The target was a bacterial DUF2019 domain-containing protein.

Target sequence: MTIDEIKIAYRMHATAHGKATMTGDYKAANRSHDELVALVPVMRSFGEAGTAALRELTEDADEAVVCWSATHLLASDEGKALGALEPLARKPGPIGFNAKMVIQQWKKGELPLP

Starting nanobody, numbered sequentially along the chain: EVQLQESGGGLVQAGGSLRLSCAASGSISSDYAMGWYRQAPGKQREVVAVISGEDDTDYVDSVKGRFTISRDNAKNTVYLQMNSLKPEDTAVYYCNVWRPVAYPYFEWGKGTLVTVSS

All structures and changes in binding described here were predicted, not measured.

## Design 1: D56G

D56G was predicted to impair binding relative to the starting nanobody. In CDR2, Asp56 had rested against the target's Lys100 and hydrogen-bonded to Gln104. Glycine, lacking a side chain, held no lasting contact, which probably weakened this edge of the interface.

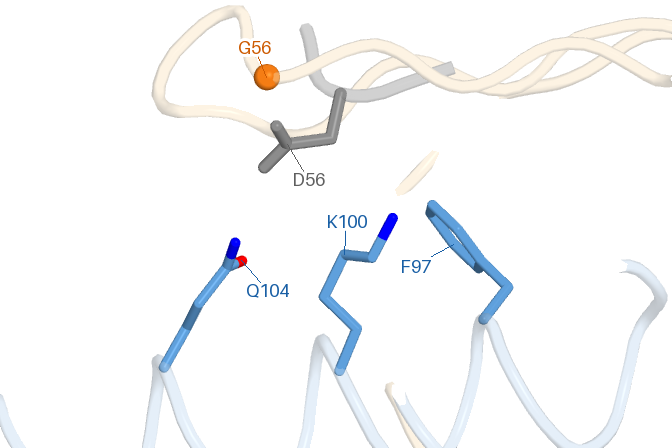
D56G near the target's Phe97, Lys100 and Gln104, with the old side chain gray, the new residue orange and target residues blue. These views use one predicted model apiece and draw its polar contacts as dashes; the description keeps to bonds found in a majority of the models.

## Design 2: P100Q

With P100Q, predicted binding was reduced. Pro100 in CDR3 had lain against the target's Met101, and glutamine reached Val102 and Gln105 as well. The added contacts did not explain the result, but proline restricts the backbone and may have helped shape the loop.

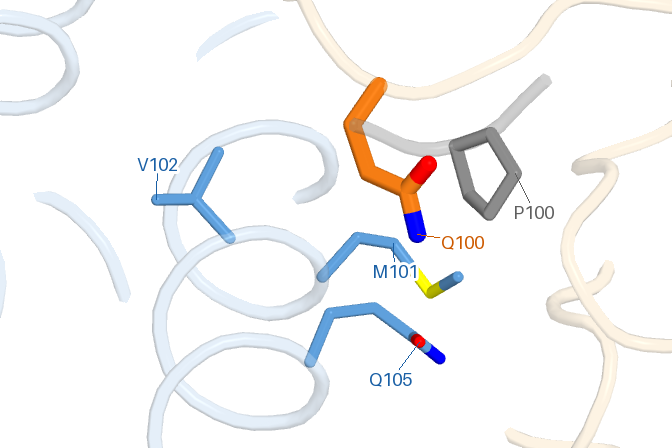
P100Q with the target's Met101, Val102 and Gln105.

## Design 3: Y105S

Y105S was expected to hurt. Tyr105 in CDR3 had only grazed the target's Asn30, whereas serine made a backbone hydrogen bond to it and touched Tyr26. Since the contacts showed no loss, the aromatic ring may have had a role in supporting the loop.

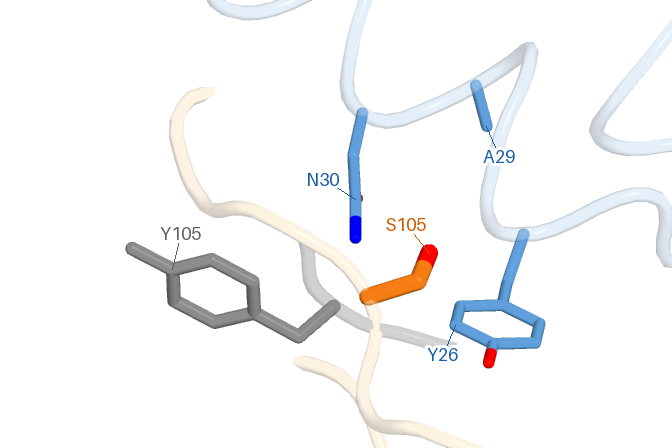
Y105S beside the target's Tyr26, Ala29 and Asn30.

## Design 4: A33L+A102I

A33L+A102I left predicted binding essentially unchanged, so the start remained the current lead. In CDR1, Leu33 added the target's Phe97 and Asn98 to alanine's contact with Met101. In CDR3, Ile102 kept the backbone hydrogen bond to the target's His33 and reached Leu111 and Pro112. Losses elsewhere, including the binder's Asp56 bond to Gln104, may have offset these gains.

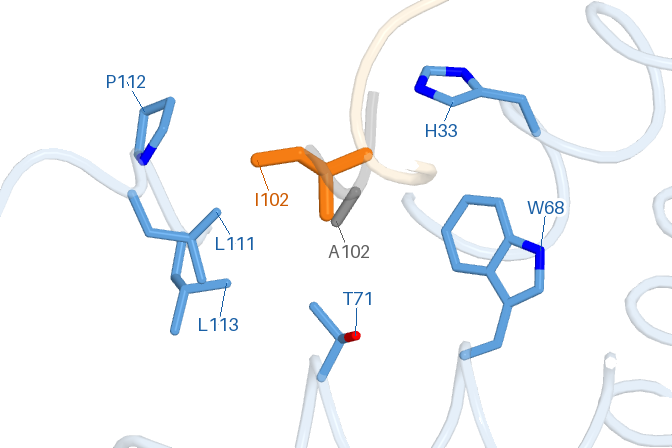
A102I among the target's His33, Trp68, Thr71, Leu111, Pro112 and Leu113.

## Design 5: P100K+F106W

P100K+F106W was predicted to bind far worse. Pro100 had contacted the target's Met101, and Phe106 had brushed Tyr26. No reliable pose emerged, so neither the new charge nor the larger ring in CDR3 could be singled out.

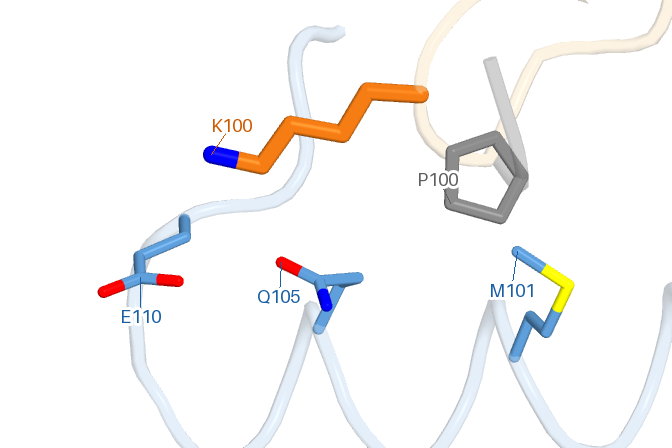
P100K near the target's Met101, Gln105 and Glu110.

## Design 6: R99V+E107I

Predicted binding was sharply reduced by R99V+E107I. In CDR3, Arg99 and Glu107 had made only glancing contact with the target's Pro112 and Tyr26, respectively. The new complex could not be modelled with confidence. These charged residues may have mattered more to the loop's conformation than to direct contact.

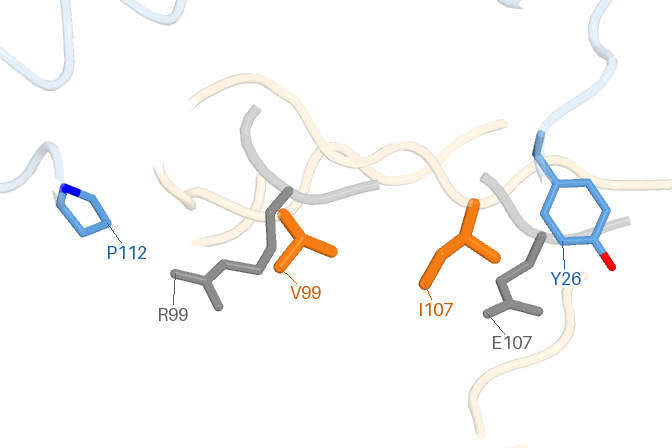
R99V+E107I with the target's Tyr26 and Pro112.

## Design 7: T57I+P100V

T57I+P100V was inferior by the score. Ile57 in CDR2 skimmed the target's Phe97 just as threonine had, while Val100 added Asn98 and Val102 to the Met101 contact. Wider hydrophobic contact apparently did not compensate, perhaps because the proline was gone again.

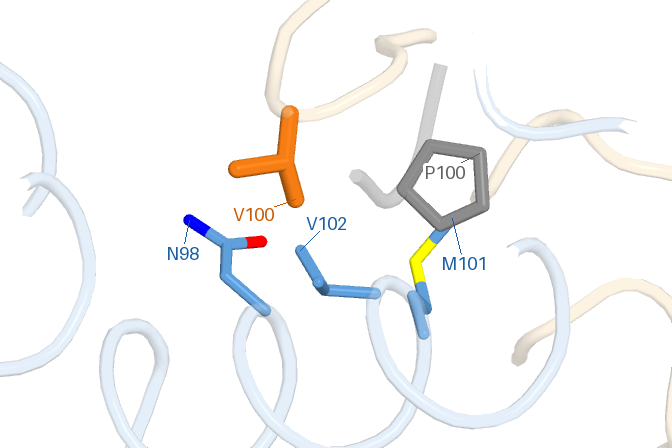
P100V with the target's Asn98, Met101 and Val102, the old binder laid onto the new pose.

## Design 8: P100M+F106W

P100M+F106W was predicted to impair binding. Met100 spread from the target's Met101 to Val102 and Gln105, but Trp106 engaged Tyr26 no more than phenylalanine had. The binder's Ser52 also lost the target's Met101, so the longer side chain may have come at a cost to CDR2.

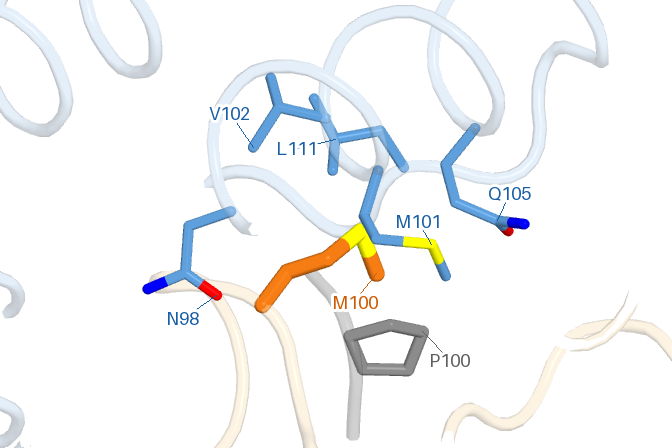
P100M amid the target's Asn98, Met101, Val102, Gln105 and Leu111.

## Design 9: P100Q+Y103F

The pair P100Q+Y103F was expected to hurt. Gln100 touched the target's Met101, Val102, Gln105 and Leu111. In CDR3, Phe103 exchanged tyrosine's packing against the target's His33 for a backbone hydrogen bond and contact with Pro112. P100Q had been unfavorable alone, so this said little about Y103F.

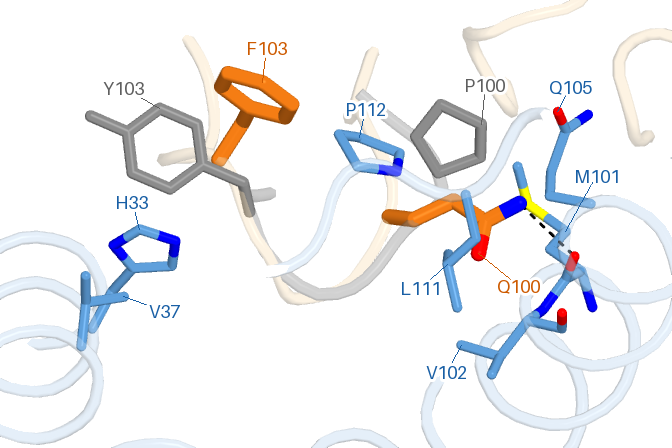
P100Q+Y103F with the target's His33, Val37, Met101, Val102, Gln105, Leu111 and Pro112.

## Design 10: E54Y+Y105N

E54Y+Y105N reduced predicted binding. Glu54 in CDR2 had formed a salt bridge with the target's Lys108, whereas neutral tyrosine only leaned on Lys108 and Gln104. Asn105 gained a backbone hydrogen bond to the target's Asn30. Losing either the charge pair or the ring at 105 could have been responsible.

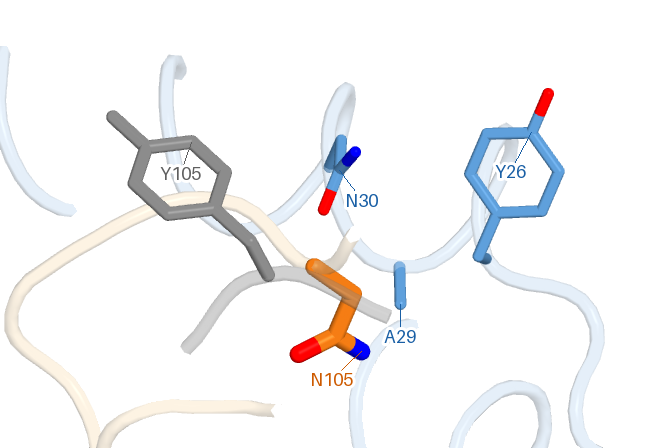
Y105N beside the target's Tyr26, Ala29 and Asn30.

## Design 11: S52P+T57V

S52P+T57V was far inferior by the score. Ser52 had sat against the target's Phe97 and Met101, with Thr57 at the fringe of Phe97. No dependable pose remained to inspect, though proline, which lacks a backbone NH, may have distorted CDR2.

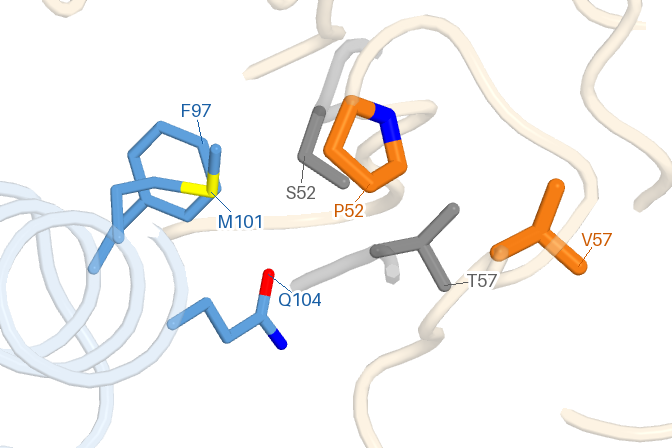
S52P+T57V near the target's Phe97, Met101 and Gln104.

## Design 12: A33E+Y103W

A33E+Y103W was predicted to bind worse. Glu33 touched the target's Phe97 as well as Met101, placing a charge against a hydrophobic patch, a plausible penalty. Trp103 traded packing on the target's His33 for a backbone hydrogen bond and reached Pro112. The binder's Asp56 also lost its bond to Gln104.

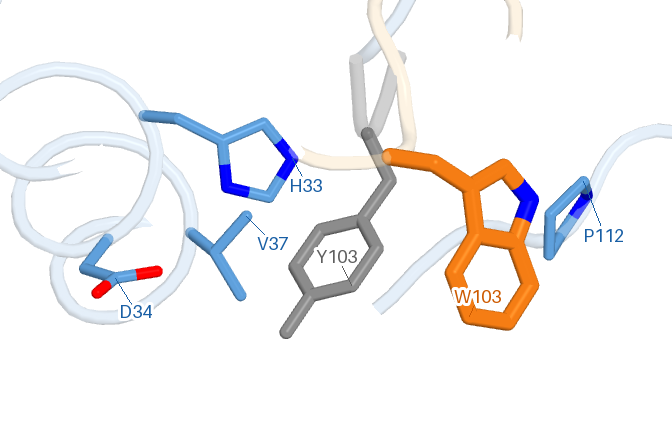
Y103W with the target's His33, Asp34, Val37 and Pro112.

## Design 13: G53A+D56N

Predicted binding fell with G53A+D56N. Position 53 in CDR2 stayed clear of the target, and Asn56 kept neither of aspartate's contacts with Lys100 and Gln104. The binder's Ala33 and Ser52 both lost the target's Met101, suggesting a looser fit along that helix.

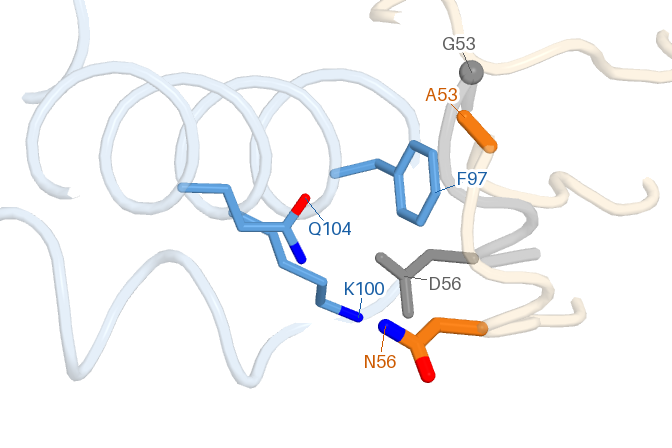
G53A+D56N near the target's Phe97, Lys100 and Gln104.

## Design 14: I51L+D56E

I51L+D56E was expected to hurt. In CDR2, Leu51 gave up a marginal contact with the target's Phe97, and Glu56 let go of Lys100 and Gln104. The pose shifted, breaking the binder's Glu54 salt bridge to Lys108. Keeping a negative charge at 56 was not enough to hold these contacts.

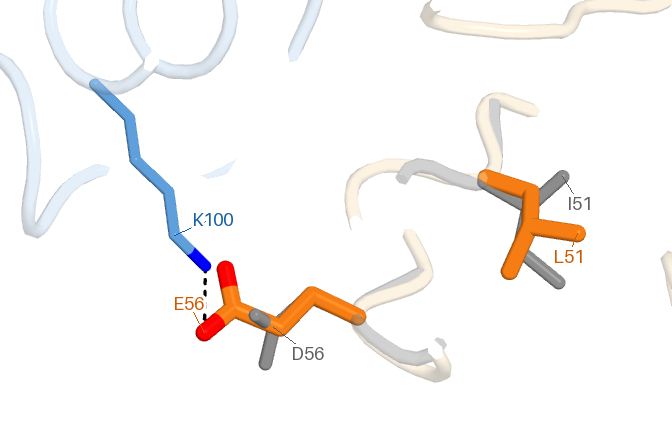
I51L+D56E with the target's Lys100, the old binder laid onto the new pose.

## Design 15: A102F+P104Y

A102F+P104Y improved predicted binding and became the current lead. Ala102 had offered a backbone hydrogen bond to the target's His33, whereas Phe102 nestled among His17, Cys67, Trp68, Thr71 and Asn98. Tyr104 gave up proline's contact with His33 and only grazed Asn30. Burying an aromatic ring in that pocket was the likelier source of the gain, although neither change was tested alone.

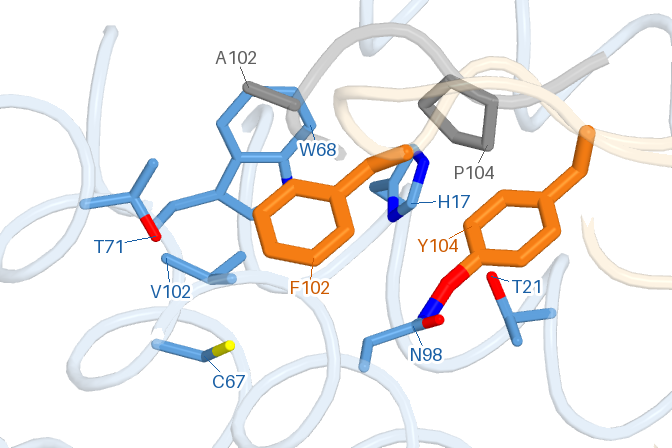
A102F+P104Y with the target's His17, Thr21, Cys67, Trp68, Thr71, Asn98 and Val102, the old binder laid onto the new pose.

## Design 16: Y103P

On the current lead, Y103P was predicted to improve binding, and it was carried forward. Tyr103 had by then been only lightly touching the target's Asn30 and His33. Proline settled against His17, Trp68 and Asn98, with a backbone hydrogen bond to His17. Its compact ring probably suited the pocket and steadied the turn beside the binder's Phe102.

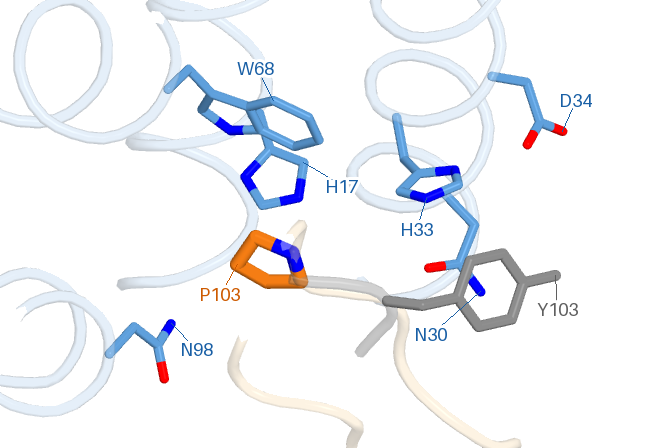
Y103P among the target's His17, Asn30, His33, Asp34, Trp68 and Asn98.

## Design 17: D56I+V101P+Y105F

D56I+V101P+Y105F was superior by the score, and all three changes were kept. Ile56 replaced aspartate's contacts with the target's Met101 and Gln104 by packing against Phe97 and Lys100, whose long aliphatic stem suits a hydrophobic partner. In CDR3, Pro101 retained the target's Val102 and Leu111 but lost Gln105. Phe105 shed tyrosine's hydrogen bond to the target's Thr21 while keeping its packing on Thr21, Tyr26 and Ala29 and its backbone bond to Asn30. Hydrophobic packing and a stiffer loop may both have contributed.

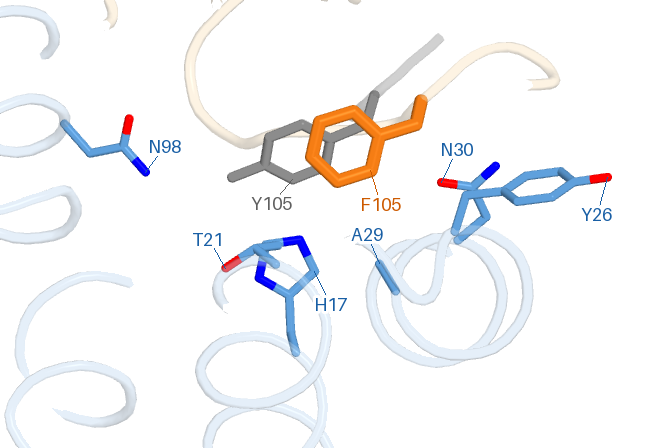
Y105F with the target's His17, Thr21, Tyr26, Ala29, Asn30 and Asn98.

## Design 18: D58S+W98F

D58S+W98F was predicted to bind better and became the current lead. Ser58 in CDR2 preserved the hydrogen bond to the target's Gly93 backbone and the contact with Phe97, without aspartate's charge. In CDR3, Phe98 packed against the target's Phe97, which tryptophan had only skimmed. The smaller side chains may have allowed closer seating, since framework residues Tyr37 and Arg45 gained hydrogen bonds to the target's Thr21 and Gly24 backbones.

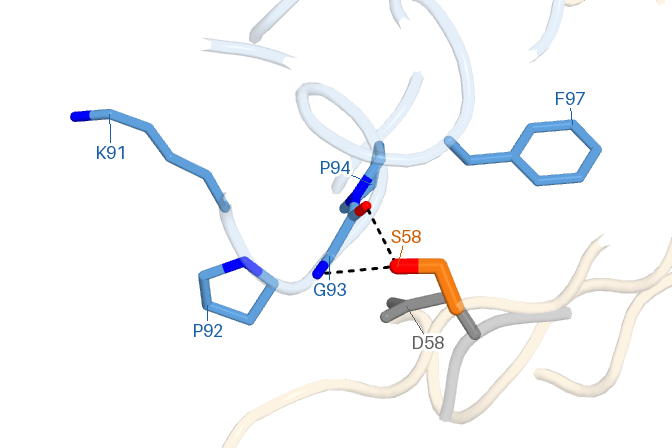
D58S beside the target's Lys91, Pro92, Gly93, Pro94 and Phe97.

## Design 19: P101M

P101M greatly reduced predicted binding. Methionine kept proline's contacts with the target's Met101 and Val102 and added Gln105 and Leu111. However, the binder's Arg45 and Thr57 lost hydrogen bonds to Gly24 and Lys100, and its Ile56 lost Gln104. A long, flexible residue here may have unsettled the binder's overall seating.

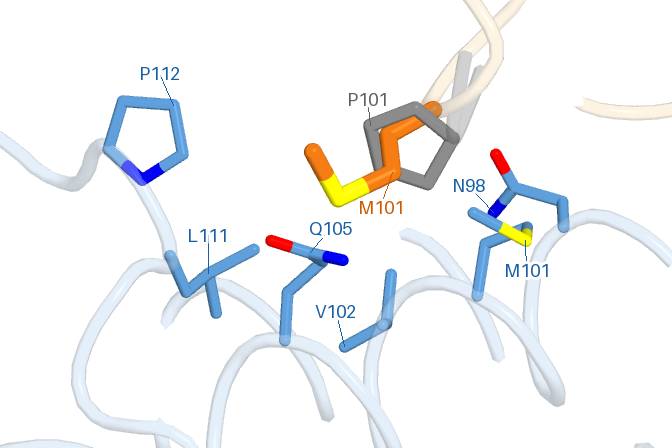
P101M among the target's Asn98, Met101, Val102, Gln105, Leu111 and Pro112.

## What the predictions favored

Design 18 was the best overall, with a confidently modelled interface and far better predicted binding than the start. It carried D56I+D58S+W98F+V101P+A102F+Y103P+P104Y+Y105F.

Final sequence: EVQLQESGGGLVQAGGSLRLSCAASGSISSDYAMGWYRQAPGKQREVVAVISGEDITSYVDSVKGRFTISRDNAKNTVYLQMNSLKPEDTAVYYCNVFRPPFPYFFEWGKGTLVTVSS

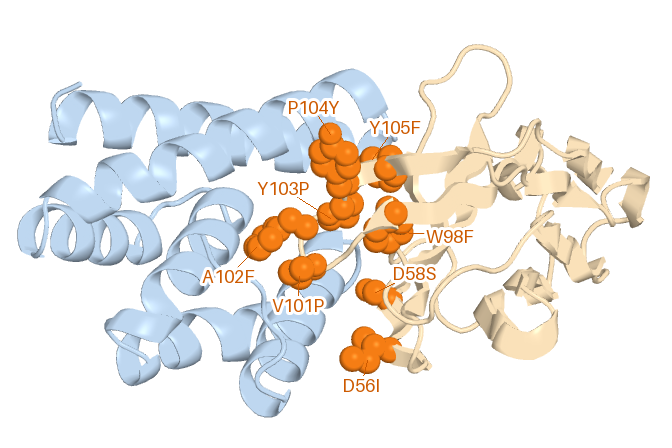
The final complex, with the target pale blue, the binder pale orange and side chains that differ from the start as orange spheres.

In CDR3, the predictions favored an aromatic ring at 102 against the target's Cys67, Trp68 and Thr71, within a run of prolines at 100, 101 and 103. They also favored a ring at 105 over the target's Tyr26 and Ala29, while the binder's Tyr104 ended up hydrogen-bonded to Asp34.

The target's Phe97 and Met101 patch suited small or hydrophobic partners: Ala33, Val50, Ser52, Ile56, Ser58 and Phe98. At the margins, the binder's Glu54 paired with Lys108, and its Tyr37, Arg45 and Val47 bonded to the target's backbone from Thr21 to Gly24.

The predictions argued against replacing Pro100, putting methionine at 101 or small polar residues at 105, and leaving position 56 out of contact. Changes that arrived in groups remained individually uncertain, and extra contacts alone were a poor guide to predicted binding.